Client: A tryptophan sits in a loop near the end of my target, the alkyl hydroperoxide reductase AhpD from Bacteroidota. What does the site around it want from an antibody Fv?

The target: MEKYLIPGRDDVSASDQVLFDTLEKRIGFVPNLYAYYAKNATALTDLLALENRKSSLNAKEKEVVNLVVSQYNGCKYCVSAHTQLALKRGFSDEQILEIRKGSATFDPKLHALAEFSLELSSKNGKVSEATKEQFFEAGYSEANMIDVVVLAGGRTMANYIHNLVGFEIDWPLAPGLE

The starting Fv: VH: QVQLQESGPGLVKPSETLSLTCTVSGFTDDILTVHWVRQAPGKGLEWLGVINTEEFTFYNTPFTSRLTISVDTSKNQFSLKLSSVTAADTAVYYCARMRDRYFDHWGQGTLVTVSS VL: EIVLTQSPDFQSVTPKEKVTITCRASQSIQRFLHWYQQKPDQSPKLLIKHASTLVSGIPSRFSGSGSGTDFTLTINSLEAEDAATYYCQQYYQIPATFGQGTKLEIK

The two are predicted to dock like this:
């Protein structure tokens, strides 16, 4: 039985081989999540196009959204991967644990982003008016809001794939919240 | 043909910093990701860490406080610094390229001896 | 981290014999297990990638098998030049790890 196995470079299409080479250059290895997407002929290409789109969110803001959404959806893979990426972006271990709980009290703007992202995921997009107002008052725009939704949607797809399949986590494991 | 070559001093005193360079040539696909692996005399291979051209790094856990890996992309040169060395750090040090989870190209290795 | 345990640690062998070296992973790594040959004073040389895929230029007397946790390197008709130390390696999960090595000597 070969279901749920991670493909190697020679198991994927020529176009996905190029993507594997690019990921290896950027990250140092091909993460199992991206490799698994390549079992579908177009899914890895479309995922990377979505993730690499021009966004109004900076790298730190993206990691706040990624961590909040992934923790809410219970994806240990994505929480572990994005902990490492958040460390690279200059967050401390303590800040990352706080973000995973849906809060960022060390930075008022990121705090509004974390709360918006948590409510976005936990309420299936039905974010309260108070939370939306706090998001805009922190200095975010409607363009930012759209980019948060796009990012959260893409992250949720990745969270679902790992939760569904359970392939091995090839990142240092994120610590428990407690 | 991808070629990797390690260079640096062969002798380092205890408590000092070991400093090595890996020069890479022959990359046709612009891959500048380098892994460092060492081998103590008569012992097995030990992975130290990885760096890419955007300076994204992973270090093996025992080395996180002492190891720095860096890159100069204008020269295709990768550097390793290991601080506070002891006799236990005596080893042949390799740089290597990884492809698809295996190391397909290795440098020749350079022996570094830590001795008074 | 994933521990790779090789067996045996060393073996004295006669030319023309069939030699089998095993590598056991502490958890499943699918087929992402690779074999290297290292002769004295040389860097490791890749023999087998992905458990069973022979690298171009490596003699066909070398073969690999296995998946999951149990892997085997086989030399079907040993030649004198095969006296070396053999290592298995994974990078299915960070950190990359190697087996402790199997040294083959000629009797």
């Amino acid at each position: 039985m070969e279901k749920y196995l991670i493909p190697g470079r020679d198991d994927v299409s020529a176009s996905d081989q190029v993507l594997f080479d690019t990921l290896e250059k950027r990250i140092g290895f091909v993460p199992n999540l991206y490799a698994y997407y390549a079992k579908n002929a177009t899914a890895l290409t479309d995922l990377l196009a979505l993730e690499n789109r021009k966004s109004s969110l900076n790298a730190k803001e993206k990691e706040v959204v990624n961590l909040v959404v992934s923790q809410y959806n219970g994806c240990k893979y994505c929480v572990s991967a994005h902990t490492q990426l958040a460390l690279k972006r200059g967050f401390s271990d303590e800040q990352i644990l706080e973000i995973r709980k849906g809060s960022a009290t060390f930075d008022p703007k990121l705090h509004a982003l974390a709360e918006f992202s948590l409510e976005l995921s936990s309420k299936n997009g039905k974010v309260s008016e108070a939370t939306k107002e706090q998001f805009f008052e922190a200095g975010y725009s409607e363009a930012n809001m759209i980019d948060v939704v796009v990012l959260a949607g893409g992250r949720t797809m990745a969270n679902y794939i790992h939760n569904l399949v359970g392939f091995e986590i090839d990142w240092p494991l994120a610590p428990g919240l407690e | 043909q991808v070629q990797l070559q390690e260079s640096g001093p062969g002798l380092v005193k205890p408590s000092e910093t070991l400093s090595l360079t890996c020069t890479v040539s022959g990359f046709t696909d612009d891959i500048l990701t380098v892994h460092w692996v060492r081998q103590a005399p008569g012992k097995g291979l030990e992975w130290l860490g990885v760096i890419n051209t955007e300076e994204f790094t992973f270090y093996n856990t025992p080395f996180t406080s002492r190891l720095t890996i860096s890159v100069d992309t204008s020269k295709n040169q990768f550097s390793l610094k290991l601080s506070s060395v002891t006799a236990a750090d005596t080893a042949v040090y390799y740089c290597a390229r990884m492809r698809d989870r295996y190391f397909d190209h290795w440098g020749q290795g350079t022996l570094v001896t830590v001795s008074s | 981290e994933i521990v790779l345990t090789q067996s045996p640690d060393f073996q004295s062998v006669t030319p023309k014999e069939k030699v089998t070296i095993t590598c056991r992973a502490s958890q499943s790594i699918q087929r992402f297990l690779h074999w290297y040959q290292q002769k004295p004073d040389q860097s490791p040389k890749l023999l087998i990638k992905h458990a069973s895929t022979l690298v171009s230029g490596i003699p066909s007397r070398f073969s690999g098998s296995g998946s999951g946790t149990d892997f085997t390197l086989t030399i079907n008709s040993l030649e004198a030049e095969d006296a070396a130390t053999y290592y298995c390696q994974q990078y299915y999960q960070i950190p990359a790890t190697f087996g402790q090595g199997t040294k083959l000597e000629i009797k």

Consultant: The structures and binding outcomes here are all computer predictions, with nothing measured. Numbering is sequential along each chain. HC and LC mark the antibody's heavy and light chains, and unprefixed residues belong to the target. Each trial is compared with the template, the best design so far.

Client: What does HC T33L do in CDR-H1?

Consultant: Computed binding stays about level. The threonine rests against G28, and leucine reaches K25 too. Nearby, HC N52 and HC T53 gain hydrogen bonds to the target backbone, but HC F56 loses I27 and HC F58 loses Q84. The gains and losses may cancel, and the template stands.

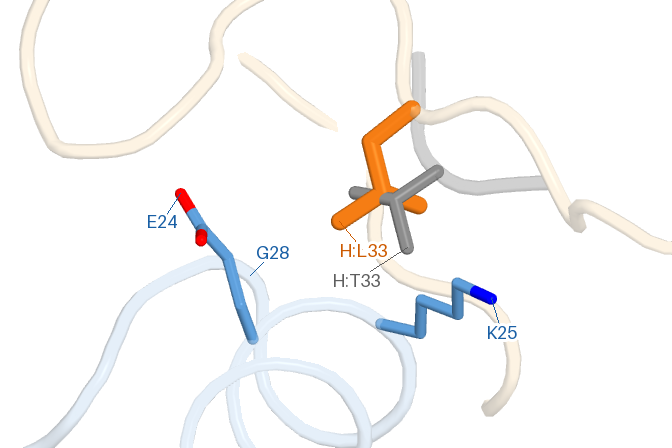
HC T33L with the old side chain in gray, the new one in orange, and target residues E24, K25 and G28 in blue. Dashes in these pictures mark polar contacts in a single prediction; the description keeps to bonds found in a majority of the models.

Client: And LC Q93T, in CDR-L3?

Consultant: It is predicted to be harmless, with no gain to carry forward. Glutamine hydrogen-bonds to the backbone of I169, whereas the shorter threonine lies against E168, apparently an even trade.

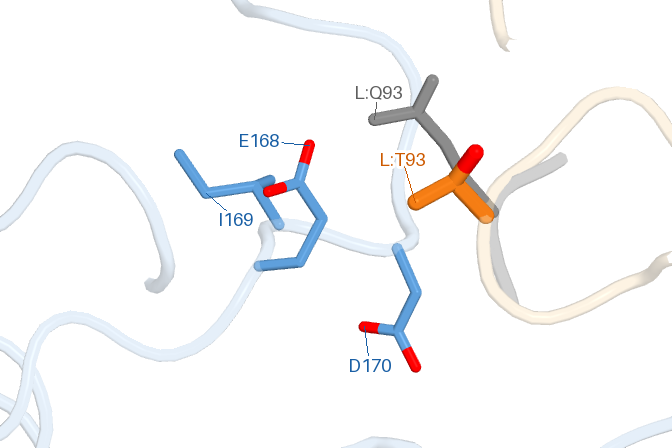
LC Q93T beside target residues E168, I169 and D170.

Client: How does LC H50L fare in CDR-L2?

Consultant: Computed binding goes down. The histidine has no consistent contact with the target, yet the leucine variant cannot be placed reliably. The contacts don't explain this loss.

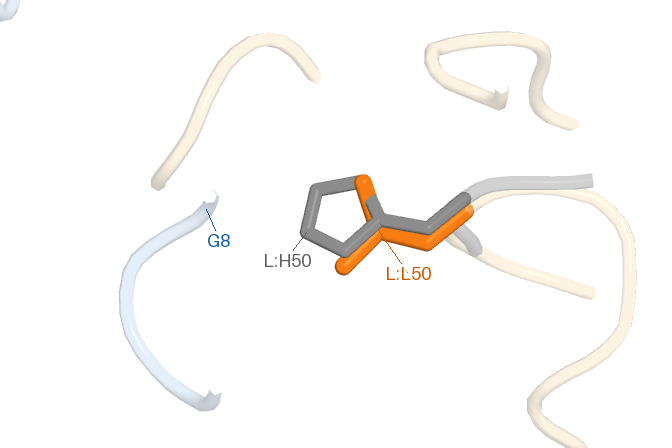
LC H50L with target residue G8.

Client: What about HC F58L, in CDR-H2?

Consultant: Computed binding hardly moves. Leucine keeps the phenylalanine's contacts with F29, Q84 and the loop tryptophan, W171, and adds P172, while LC I94 also reaches W171. This largely nonpolar patch seems to accept an aliphatic side chain, but the template keeps phenylalanine.

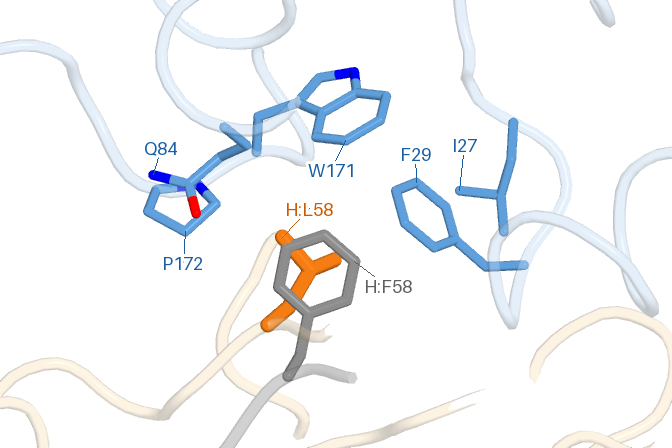
HC F58L among target residues F29, Q84, W171 and P172.

Client: What comes of LC Y92R, in CDR-L3?

Consultant: The substitution is predicted to be harmful. Tyrosine lies against I6 and E168, and with arginine no dependable binding arrangement emerges. A positive charge might look suited to E168, but the ring's packing probably matters more.

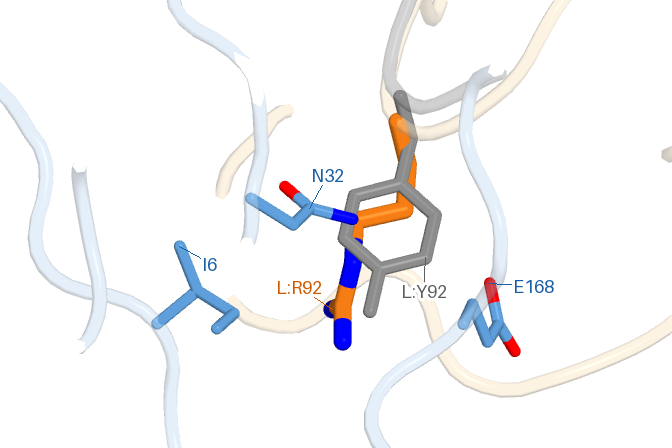
LC Y92R near target residues I6, N32 and E168.

Client: And LC R31N, in CDR-L1?

Consultant: Computed binding drops. Arginine forms a salt bridge with D11, which a short, neutral asparagine cannot reproduce. That is the likely cause, although the variant's position on the target is uncertain.

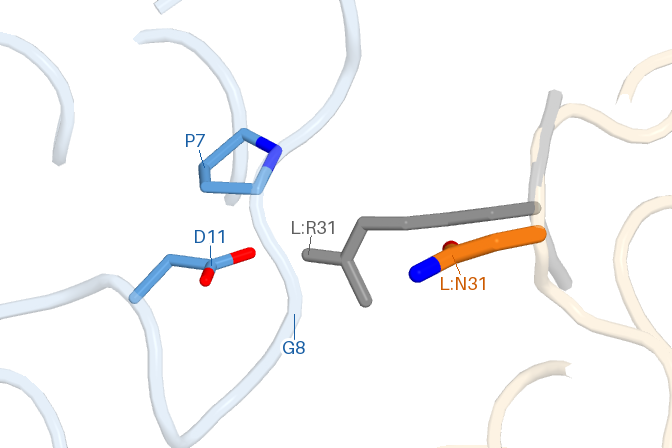
LC R31N with target residues P7, G8 and D11.

Client: How about HC D30L, in CDR-H1?

Consultant: It is predicted to be harmful. The aspartate only grazes K25, and the leucine variant has no trustworthy placement. So faint a contact explains little, though the charge may help near the lysine or support the loop's shape.

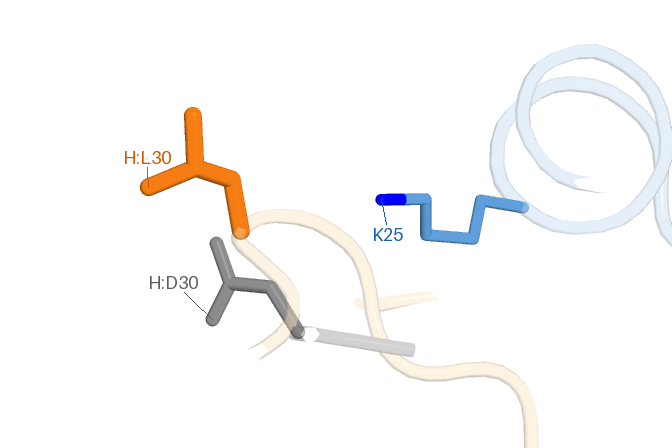
HC D30L near target residue K25, with the variant laid onto the earlier design's pose.

Client: What happens with HC F58W?

Consultant: Computed binding goes up, and this becomes the template. Tryptophan retains F29, Q84 and W171, extends to K88 and P172, and hydrogen-bonds to the backbone of I27. Elsewhere, HC E54 gains a salt bridge with R26, the HC T57 backbone bonds to K88, and LC Y91 bonds to the backbone of G28. Leucine reaches P172 without benefit, so the advantage plausibly comes from the broader indole ring and its NH donor, which neither leucine nor phenylalanine offers.

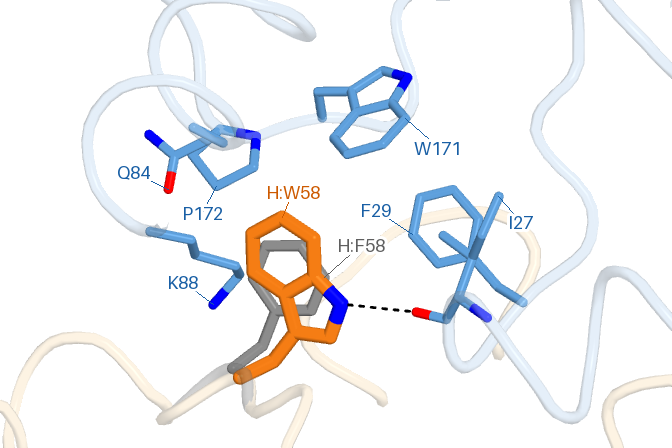
HC F58W among target residues I27, F29, Q84, K88, W171 and P172.

Client: On that template, what does LC F32G do?

Consultant: Computed binding falls steeply. This CDR-L1 phenylalanine covers G8, where the lack of a target side chain lets a ring approach the backbone. Glycine removes that surface and may loosen the antibody loop, and the complex can no longer be modelled with confidence.

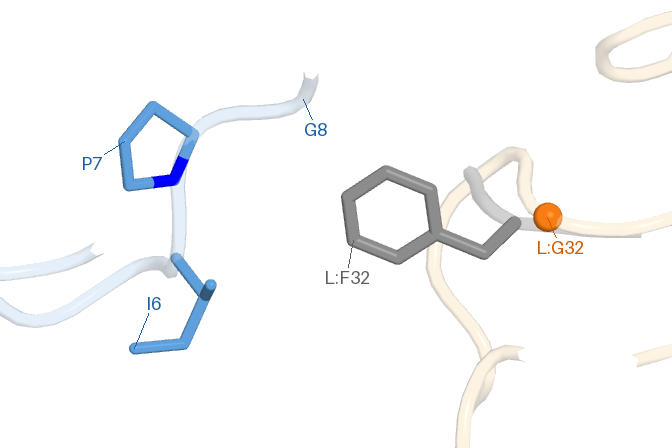
LC F32G beside target residues I6, P7 and G8.

Client: And HC D29G, in CDR-H1?

Consultant: That is predicted to be very harmful. In the template, the aspartate rests against K25 and forms a salt bridge with it. The glycine variant finds no convincing fit, perhaps because it loses charge and packing while making the loop more flexible.

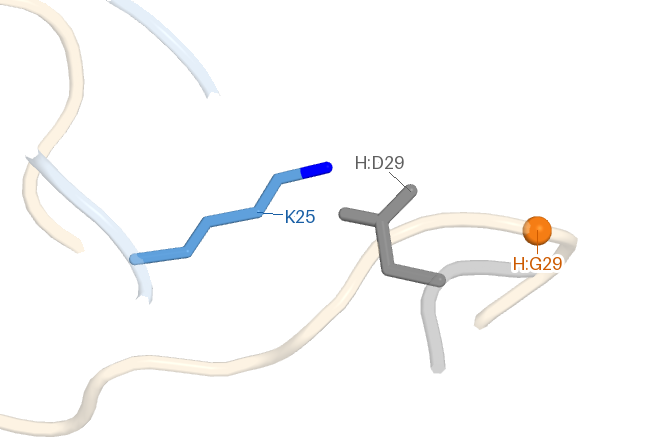
HC D29G near target residue K25, with the variant superimposed on the earlier design's pose.

Client: Does LC Q27Y change anything?

Consultant: Computed binding is essentially unchanged, so the template stays. Glutamine and tyrosine both merely brush E168 here, suggesting that this CDR-L1 position lies at a tolerant edge of the interface.

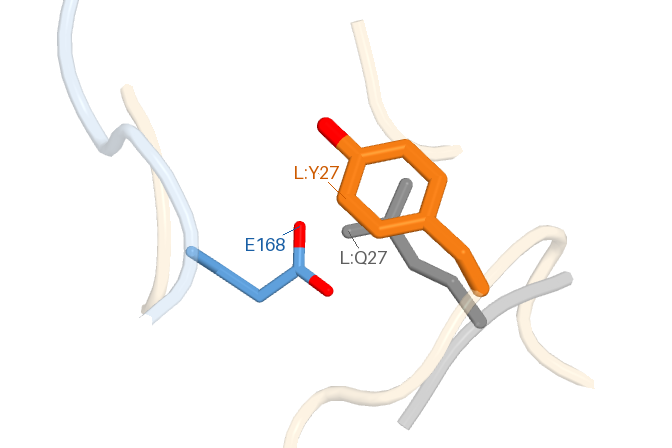
LC Q27Y with target residue E168.

Client: What about LC I94S, in CDR-L3?

Consultant: Computed binding goes down sharply. Isoleucine sits against the ring of F29, and the serine variant has no reliable bound structure. A small, polar side chain is probably poor cover for that hydrophobic surface.

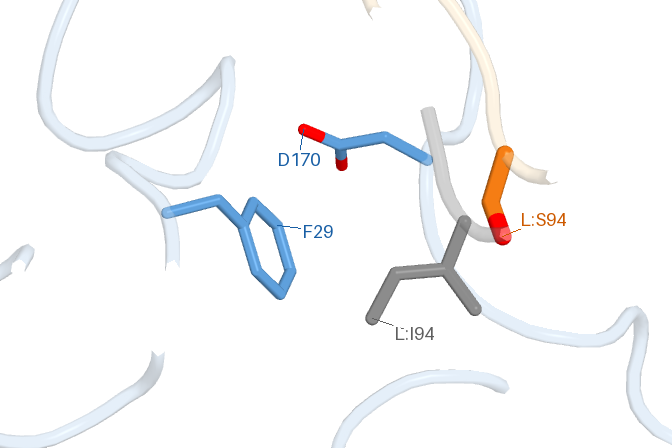
LC I94S near target residues F29 and D170.

Client: How does the trial of LC Y92F turn out?

Consultant: It is predicted to be helpful and joins HC F58W in the template. Going into this trial, the tyrosine contacts only E168, whereas phenylalanine also meets I6, as tyrosine does in the starting design. Removing the hydroxyl may let the ring settle better against that nonpolar side chain. The gain comes despite HC R101 losing its hydrogen bond to the backbone of V30.

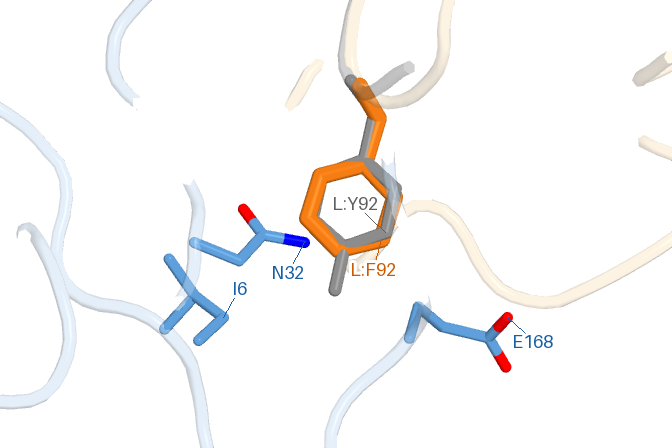
LC Y92F beside target residues I6, N32 and E168.

Client: And LC F92I at the same position?

Consultant: Computed binding goes down, so phenylalanine stays. Isoleucine keeps E168 but loses I6. The heavy chain's packing shifts too: HC D29 loses K25 and HC I31 loses K25 and R26, while HC L32 picks up E24 and HC T33 picks up G28. Together with the arginine result, this suggests that the position needs a flat aromatic ring, and that hydrophobicity alone is insufficient.

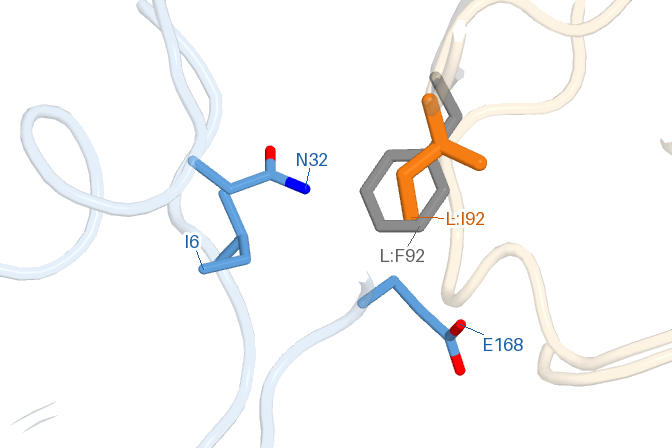
LC F92I with target residues I6, N32 and E168.

Client: What does HC R99H do in CDR-H3?

Consultant: It raises computed binding and is carried into the template. The arginine holds a positive charge close to the target's own R9. Histidine, smaller and mostly neutral, rests against R9 instead, so a repulsion appears to give way to a useful contact. HC M98 also gains packing with E24, and LC Y91 with G28.

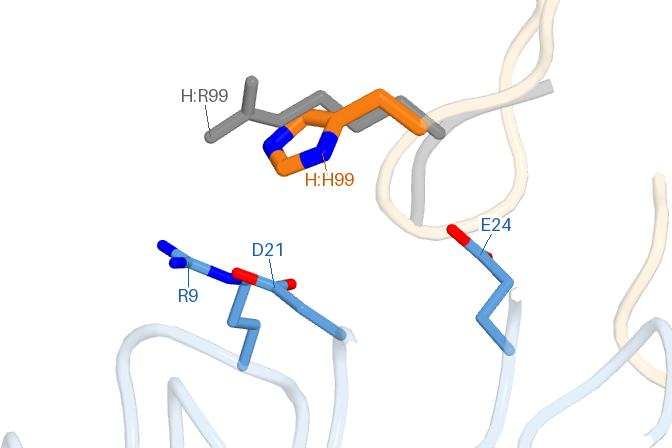
HC R99H near target residues R9, D21 and E24.

Client: How about HC D29L?

Consultant: The substitution is predicted to be harmful. The salt bridge with K25 is replaced by a hydrogen bond from the leucine's backbone. HC I31 comes away from K25 and R26, and HC T33 loses its bond to the K25 backbone. New contacts, from HC N52 to K25 and from HC D100 to the R9 backbone, evidently don't compensate. With glycine also unfavorable, the negative charge looks important here.

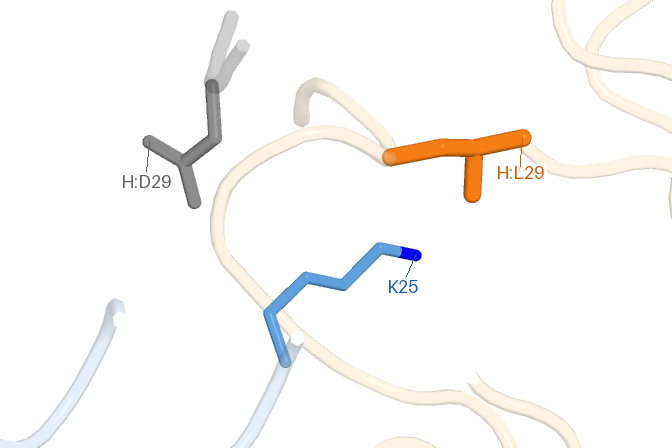
HC D29L beside target residue K25, with the old binder laid onto the new pose.

Client: Which design comes out best overall?

Consultant: The one carrying HC F58W/R99H and LC Y92F. Its computed binding is far above that of the start, and its interface is modelled with confidence.

Its sequence: VH: QVQLQESGPGLVKPSETLSLTCTVSGFTDDILTVHWVRQAPGKGLEWLGVINTEEFTWYNTPFTSRLTISVDTSKNQFSLKLSSVTAADTAVYYCARMHDRYFDHWGQGTLVTVSS VL: EIVLTQSPDFQSVTPKEKVTITCRASQSIQRFLHWYQQKPDQSPKLLIKHASTLVSGIPSRFSGSGSGTDFTLTINSLEAEDAATYYCQQYFQIPATFGQGTKLEIK

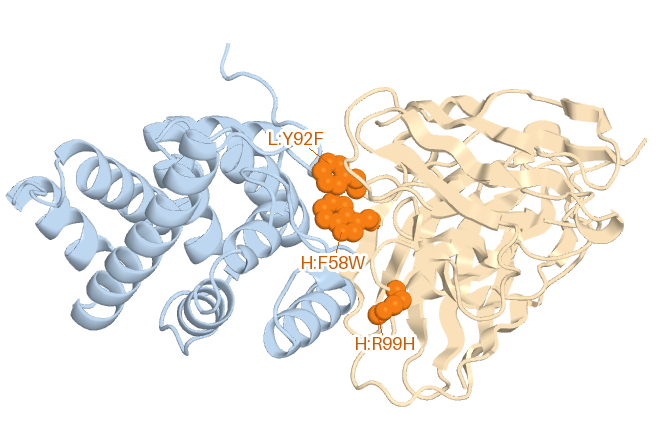
The whole final complex, with the target in pale blue, the binder in pale orange and the side chains that differ from the start as orange spheres.

Client: So what does this target want from a binder?

Consultant: The predictions favor aromatic rings over its loops: tryptophan at HC 58 against F29 and W171, with a hydrogen bond to the I27 backbone, phenylalanine at LC 92 against I6 and E168, and phenylalanine at LC 32 over I6 and G8. They also favor respecting its positive charges, with aspartate at HC 29 for K25 and a mostly neutral histidine at HC 99 beside R9. HC E54 pairs with R26 as well, though no trial tests it.

They argue against glycine at HC 29 or LC 32, serine for the hydrophobic LC I94, arginine next to R9, and a nonaromatic residue at LC 92. LC R31, LC H50 and HC D30 also seem worth keeping, although, like LC I94, they show no steady contact in the final model. The most room for variation appears to be at HC 33, LC 27 and LC 93, where the substitutions tried leave computed binding about level.